Designing a minibinder against FabZ

A binder at this site on FabZ, the bacterial 3-hydroxyacyl-[acyl-carrier-protein] dehydratase, faces a mixture of hydrophobic side chains, charged groups and exposed backbone. Covering the hydrophobic parts is generally favorable, but stripping water from their polar neighbors has a cost.

The target sequence is: MSDIMDIQEILTYLPQRYPILMIDKVIKIVPGKSIVALKNVTVNEPYFLGHFPGNPIMPGVLILETMAQATGILALHANRENKEGFLYLFAGIDEARFKKPVVPGDQLLIEAEVLKVKGNVWKCKVIAKVGNELACEAILMGAGRKC

The starting binder, 94 residues long, is: GRRRRRRRRRAFDMMLAMLGIIFKAYGGKKFGEKVMPQVQSLAPVFLKENPTREEMEKAIEKVVEKALGGKNEELAYDLRIYLHLMATYFRASS

This is the structural model for those sequences.
């Protein structure tokens, strides 16, 4: 069972805005357990001006940012009754591996699954795919903090 | 005004935390800890009213030089991309 989130609901969870906000839609969310989200990669993204002229390839750091935003939605959604009094800050990235380049025309599908929640710390296994091919994988950790 | 300033500060803090984590993953724990104070030093320029593109570009280059010292060109390039995206956001929201 899952809820679909459009961009308007995503904006209530994530503080990022253009041009840092990456997630376009949540396709599936199991509260406190897992999320499937997507980003459409288009030719008009500002970083393609310089990465690379004549050869647009999504920078790996932004693939990781996209993956982290998905985990942020999952954690903030789990605490949605108190989300305005709650910050989710990333605490670590482990085992990051980049498999294939991501280019304009790709739809980047982010699948995140909670491995462990201890206190306010969330540890997630996250993968990013284009079609059936793995583009990136990592272990992401974040921490909740009351503000 | 006051809600906008609060939102911009929160966005800066979230992006700062993310950059610190990414640089730890790429350059090791010590590099992440070195980069965080340098990026944090951008707050006065990024959060001021009506910052110019030139001000932000100069500040970004100073941070990259201080954080990496001309080493690890691939990480420096990725850091520039992220910081320029941040600058675009904060200029648009100023």
């Amino acid at each position: 069972m899952s809820d679909i989130m459009d961009i308007q609901e995503i904006l209530t969870y994530l503080p990022q805005r253009y041009p840092i906000l990456m997630i376009d839609k949540v396709i599936k969310i199991v509260p406190g357990k897992s999320i499937v989200a997507l980003k459409n990669v288009t030719v008009n993204e500002p970083y393609f001006l310089g990465h690379f002229p004549g050869n647009p390839i999504m920078p790996g750091v932004l693939i990781l940012e996209t993956m982290a935003q998905a985990t942020g939605i999952l954690a903030l959604h789990a605490n949605r009754e108190n989300k305005e009094g709650f910050l989710y800050l990333f605490a670590g990235i482990d085992e990051a591996r980049f498999k294939k380049p991501v280019v304009p025309g790709d739809q980047l599908l982010i699948e995140a699954e909670v491995l462990k929640v201890k206190g306010n710390v969330w540890k997630c296994k996250v993968i990013a795919k284009v079609g059936n091919e793995l583009a990136c994988e990592a272990i992401l950790m974040g921490a909740g903090r009351k503000c | 005004g006051r809600r906008r300033r609060r939102r911009r500060r929160r966005a800066f803090d979230m992006m700062l935390a993310m950059l610190g984590i990414i640089f730890k993953a790429y350059g090791g724990k010590k590099f992440g800890e070195k980069v965080m104070p340098q990026v944090q030093s951008l707050a006065p320029v990024f959060l001021k009213e009506n910052p110019t593109r030139e001000e932000m570009e100069k500040a970004i280059e100073k941070v990259v030089e201080k954080a990496l010292g001309g080493k690890n060109e691939e990480l420096a390039y990725d850091l520039r991309i992220y910081l320029h995206l941040m600058a675009t956001y904060f200029r648009a929201s100023s």

All structures here are computed, and every verdict on binding is a prediction from a modeled interface, not a measurement. The binder meets the target through helices 1 and 4. Each variant is made from, and compared with, the best design so far, called the parent sequence.

If we introduce lysine in place of Arg10, histidine in place of Tyr77 and serine in place of Tyr82, predicted binding weakens. In the parent, Arg10 touches target Cys147, Tyr77 hydrogen-bonds to the backbone of target Gly50 and His51, and Tyr82 rests on target Val61 and Leu62 while hydrogen-bonding to Glu65. The variant cannot be placed reliably, and no single substitution can be blamed.

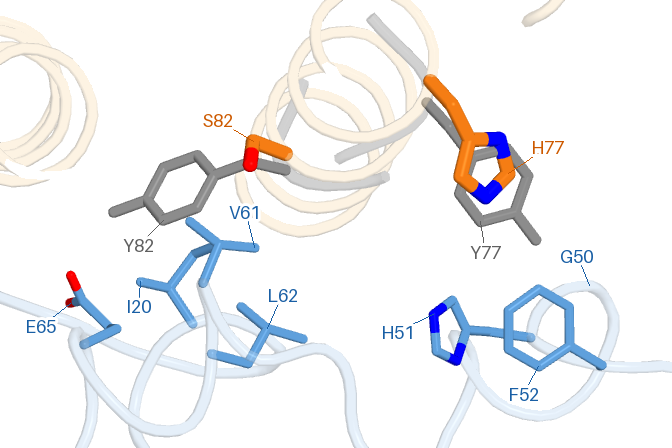
Histidine in place of Tyr77 and serine in place of Tyr82 are overlaid on the parent's pose, with old side chains gray, new ones orange, and target residues, including His51, Val61 and Glu65, blue. Only one of the repeated predictions is pictured each time, with dashes for its possible hydrogen bonds; a bond that most other predictions lack is treated as absent in the text.

Let's talk about isoleucine in place of Tyr89. It is predicted to hurt binding. The tyrosine, on helix 4, lies against target Arg17, and the variant has no dependable binding arrangement. A flat aromatic ring may suit arginine better than a short, branched chain does.

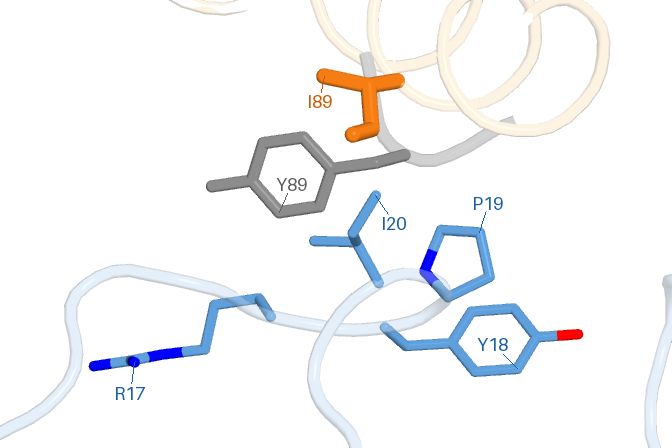
Isoleucine in place of Tyr89 is shown near target Arg17, Tyr18 and Pro19.

With threonine in place of Lys24, the binder is expected to hold about as tightly as before. Neither side chain at this helix 1 position makes a lasting target contact, which probably explains the indifference. The parent sequence stays.

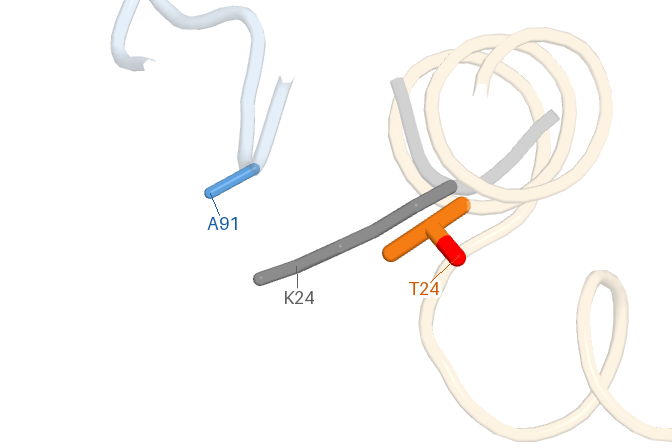
Threonine in place of Lys24 is shown with target Ala91.

If phenylalanine goes in place of Leu85, the prediction is impaired binding. The helix 4 leucine nestles among target Pro19, Ile20, Pro46 and Leu62. A rigid ring may be too bulky there, though the variant's placement is too uncertain to show a clash.

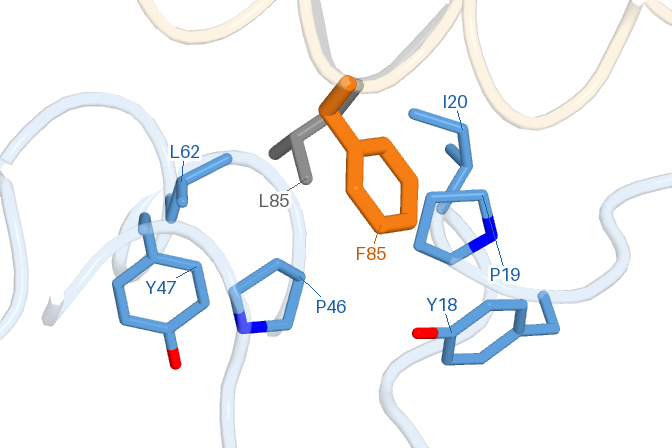
Phenylalanine in place of Leu85 is overlaid on the parent's pose near target Pro19, Ile20, Pro46 and Leu62.

Consider arginine in place of Met18. It greatly helps predicted binding. The helix 1 methionine lies against target Glu65, Ala68 and Phe90, offering the glutamate no charged partner. Arginine keeps the Phe90 contact and forms a salt bridge with Glu65, plausibly repaying the cost of covering that charge. Binder Ile22 also gains contact with target Leu64 and Glu65, and binder Phe23 with target Val61. This variant becomes the parent sequence.

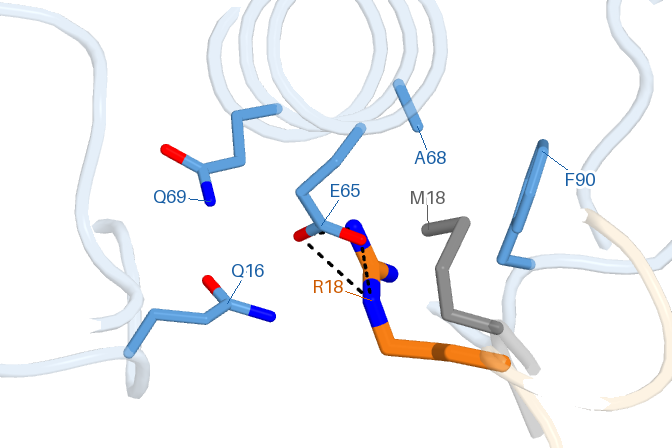
Arginine in place of Met18 is shown with target Glu65, Ala68 and Phe90.

With glutamine in place of Arg18, the binder is expected to hold far less tightly. Glutamine still touches target Phe90 and hydrogen-bonds to Gln16 and Glu65, but the salt bridge is gone. This shorter, neutral amide apparently cannot make up for it, so arginine stays.

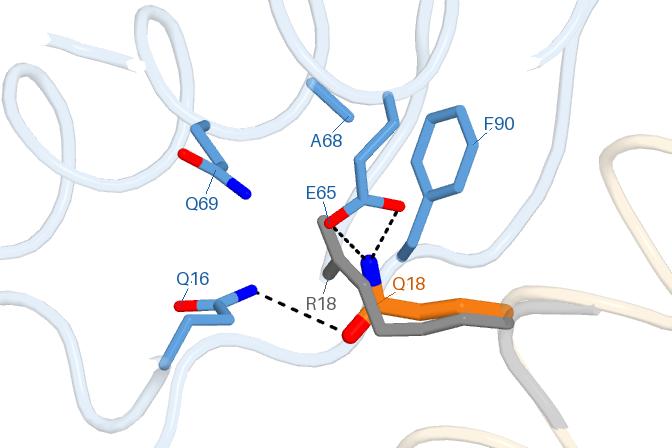
Glutamine in place of Arg18 is shown with target Gln16, Glu65 and Phe90.

If lysine is introduced in place of Ile22, predicted binding falls sharply. The helix 1 isoleucine contacts target Val61, Leu64 and Glu65. Lysine forms its own salt bridge with Glu65 but loses Leu64, and binder Tyr82 loses its hydrogen bond to that glutamate. A second positive charge in these oily surroundings probably costs more than it earns.

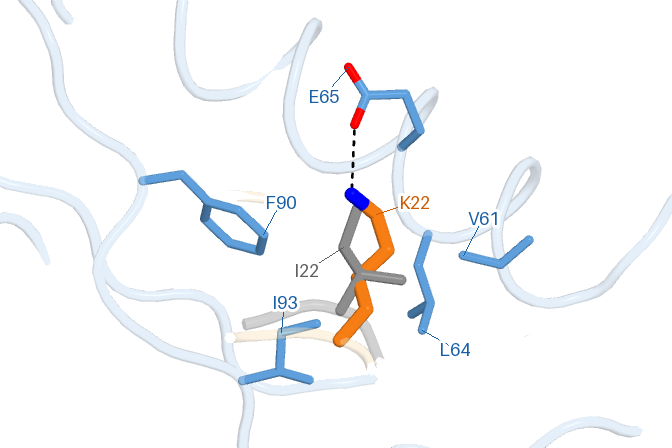
Lysine in place of Ile22 is shown with target Val61, Leu64 and Glu65.

Let's take phenylalanine in place of Tyr26, glutamate in place of Tyr77 and isoleucine in place of Asp78. Together they leave predicted binding about the same. Phenylalanine preserves the contacts with target Gly60, Val61, Leu64 and Phe98. Glutamate only grazes target Gly50 and His51, losing the backbone hydrogen bonds, while isoleucine keeps target Val61 but drops aspartate's hydrogen bond to His51. Those bonds may matter little, or gains and losses may cancel. None of these substitutions is kept.

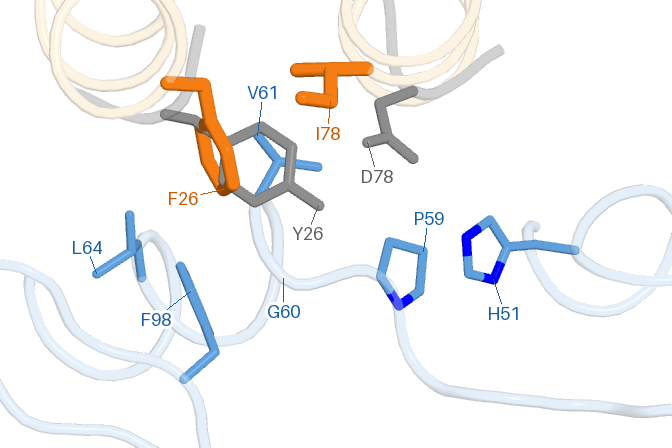
Phenylalanine in place of Tyr26 and isoleucine in place of Asp78 are shown with target His51, Val61, Leu64 and Phe98.

With tyrosine in place of Met15, serine in place of Tyr77 and isoleucine in place of Leu85, modeled binding is weaker. Where methionine just brushes target Ile20, tyrosine rests on both Ile20 and Gln16. However, serine gives up the backbone hydrogen bonds to target Gly50 and His51, and isoleucine loses target Pro46. The losses seem to outweigh the gain, but their effects cannot be separated.

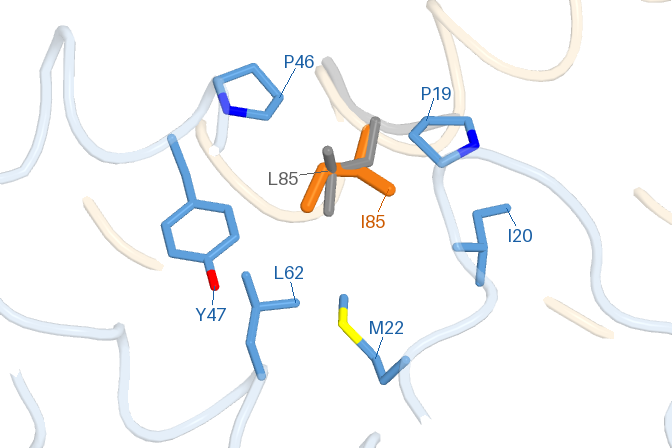
Isoleucine in place of Leu85 is shown with target Pro19, Ile20, Pro46 and Leu62.

If methionine goes in place of Tyr26, the prediction is improved binding. At this helix 1 position, methionine retains target Gly60, Val61 and Leu64 but loses Phe98. Elsewhere, binder Tyr82 gains target Val61 and binder Leu85 loses target Pro46. A flexible chain may settle more comfortably than a ring, though the contacts alone do not explain the gain. This variant becomes the parent sequence.

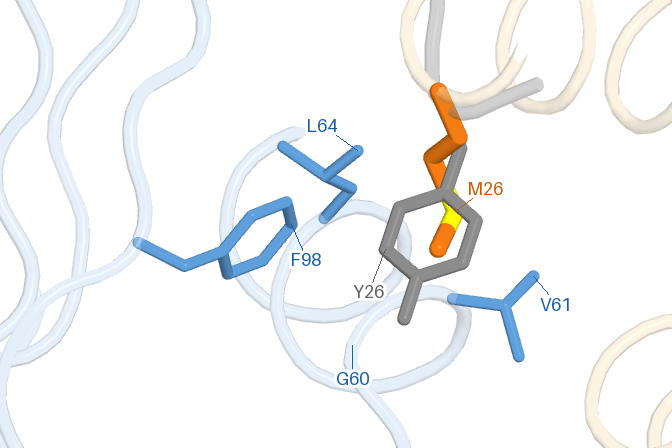
Methionine in place of Tyr26 is shown with target Gly60, Val61, Leu64 and Phe98.

Now consider leucine in place of Asp78. It badly hurts predicted binding. On helix 4, leucine keeps aspartate's contact with target Val61 and adds Pro59. Despite some gains elsewhere, binder Met26, Ile81 and Tyr82 lose target Gly60, Tyr47 and Val61, respectively. Leucine's shape may disturb the neighboring packing. Hydrophobicity alone is a poor explanation, since isoleucine is tolerated here in an earlier combination.

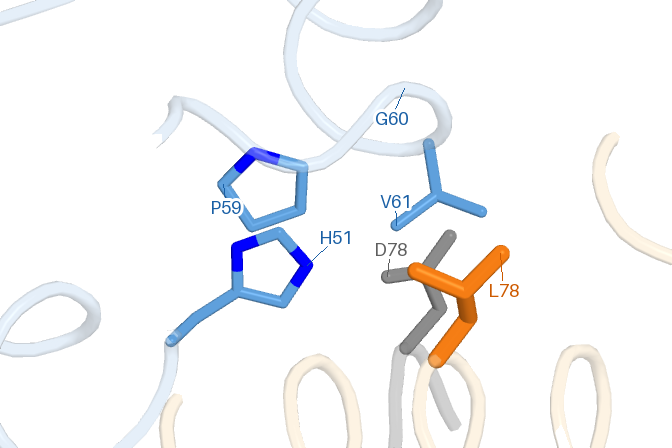
Leucine in place of Asp78 is shown with target Pro59, Gly60 and Val61.

With tyrosine in place of Arg18, the binder is expected to hold about as tightly as its parent. The salt bridge disappears, but tyrosine hydrogen-bonds to the backbone of target Val61 and Glu65 and lies against both, as well as Leu64 and Phe90. Broader packing and backbone bonds can apparently stand in for the charge pair. The parent keeps arginine.

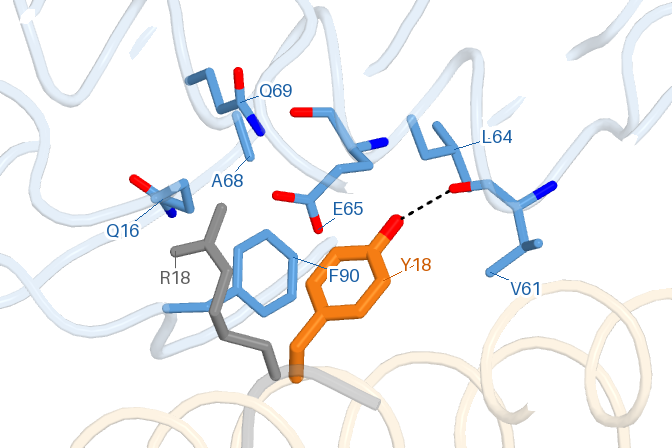
Tyrosine in place of Arg18 is shown with target Val61, Leu64, Glu65 and Phe90.

If we combine leucine in place of Arg18, lysine in place of Ile22 and valine in place of Asp78, predicted binding is severely impaired. No trustworthy arrangement emerges, so the new contacts are unknown. Leucine cannot reproduce the salt bridge to target Glu65, and the lysine is unfavorable on its own in an earlier variant. Valine's contribution, at a position that touches target Val61, is unresolved.

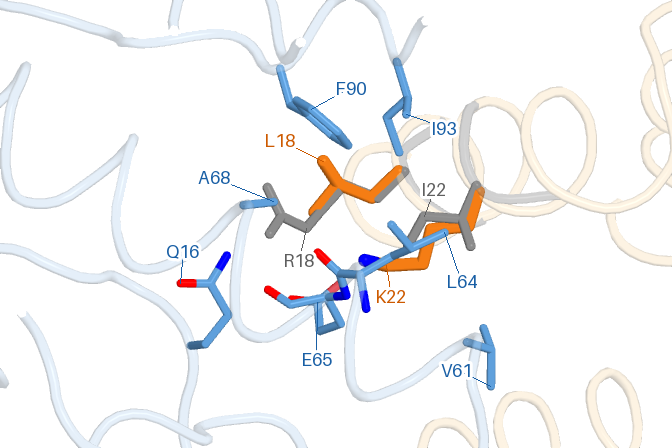
Leucine in place of Arg18 and lysine in place of Ile22 are overlaid on the parent's pose near target Val61, Glu65 and Phe90.

Let's look at methionine in place of Ile21, valine in place of Phe23 and phenylalanine in place of Tyr82. They make little difference to predicted binding. Methionine stays along the target strand at Phe90, Ala91 and Gly92 but loses Ile93, valine loses target Val61, and phenylalanine touches target Glu65 without tyrosine's hydrogen bond. New contacts, including binder Met14 with target Leu87 and binder Met15 with target Ile20, may compensate. The parent sequence is unchanged.

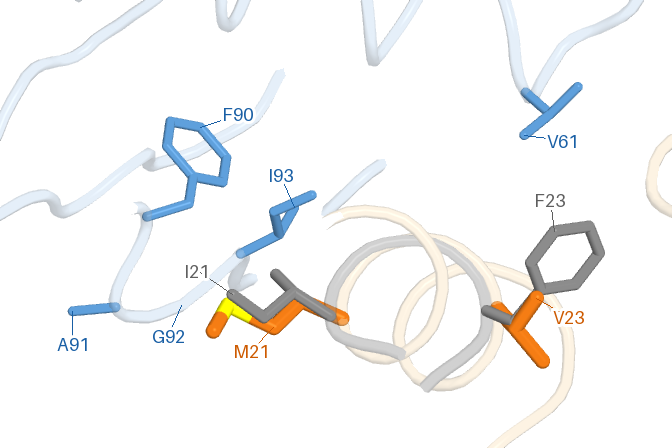
Methionine in place of Ile21 and valine in place of Phe23 are shown with target Val61, Phe90 and Ile93.

With methionine in place of Phe23, asparagine in place of Asp78 and valine in place of Leu79, the binder is predicted to hold more tightly. Methionine preserves the contact with target Val61, and binder position 79 has no lasting target contact before or after. Asparagine keeps aspartate's contact with Val61 and adds hydrogen bonds to the backbone of target Gly60 and Val61. That is a plausible source of the gain, although no variant isolates it. All three substitutions are kept.

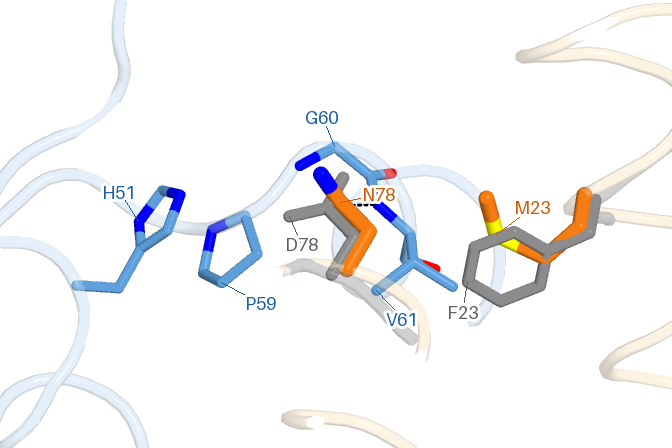
Asparagine in place of Asp78 and methionine in place of Phe23 are shown with target Pro59, Gly60 and Val61.

This variant is the best overall. It carries Arg18, Met23, Met26, Asn78 and Val79, has a confidently modeled interface, and is predicted to bind far better than the starting design.

Its sequence is: GRRRRRRRRRAFDMMLARLGIIMKAMGGKKFGEKVMPQVQSLAPVFLKENPTREEMEKAIEKVVEKALGGKNEELAYNVRIYLHLMATYFRASS

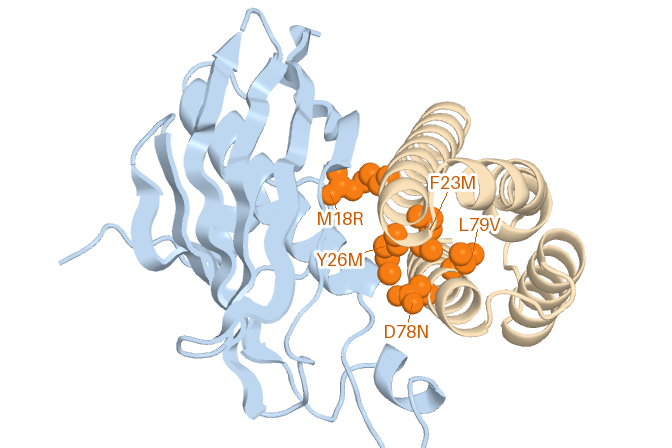
The final complex is shown with the target pale blue, the binder pale orange and side chains that differ from the start as orange spheres.

The predictions favor a largely hydrophobic interface with a few well-placed polar groups. On binder helix 1, position 18 does best with a long side chain that engages target Glu65 and Phe90: arginine through a salt bridge, or tyrosine through packing and backbone hydrogen bonds. Around it, binder Ile21 covers the target strand, while Ile22 and Met26 cover target Val61 and Leu64. On helix 4, the favored design sets Asn78 against the backbone of target Gly60 and Val61, Ile81 against target His51 and Pro59, an aromatic ring at 82 beside target Glu65, and Leu85 among target Pro19, Ile20 and Leu62. The predictions argue against methionine or glutamine at binder position 18, lysine at 22, leucine at 78, phenylalanine at 85 and isoleucine at 89.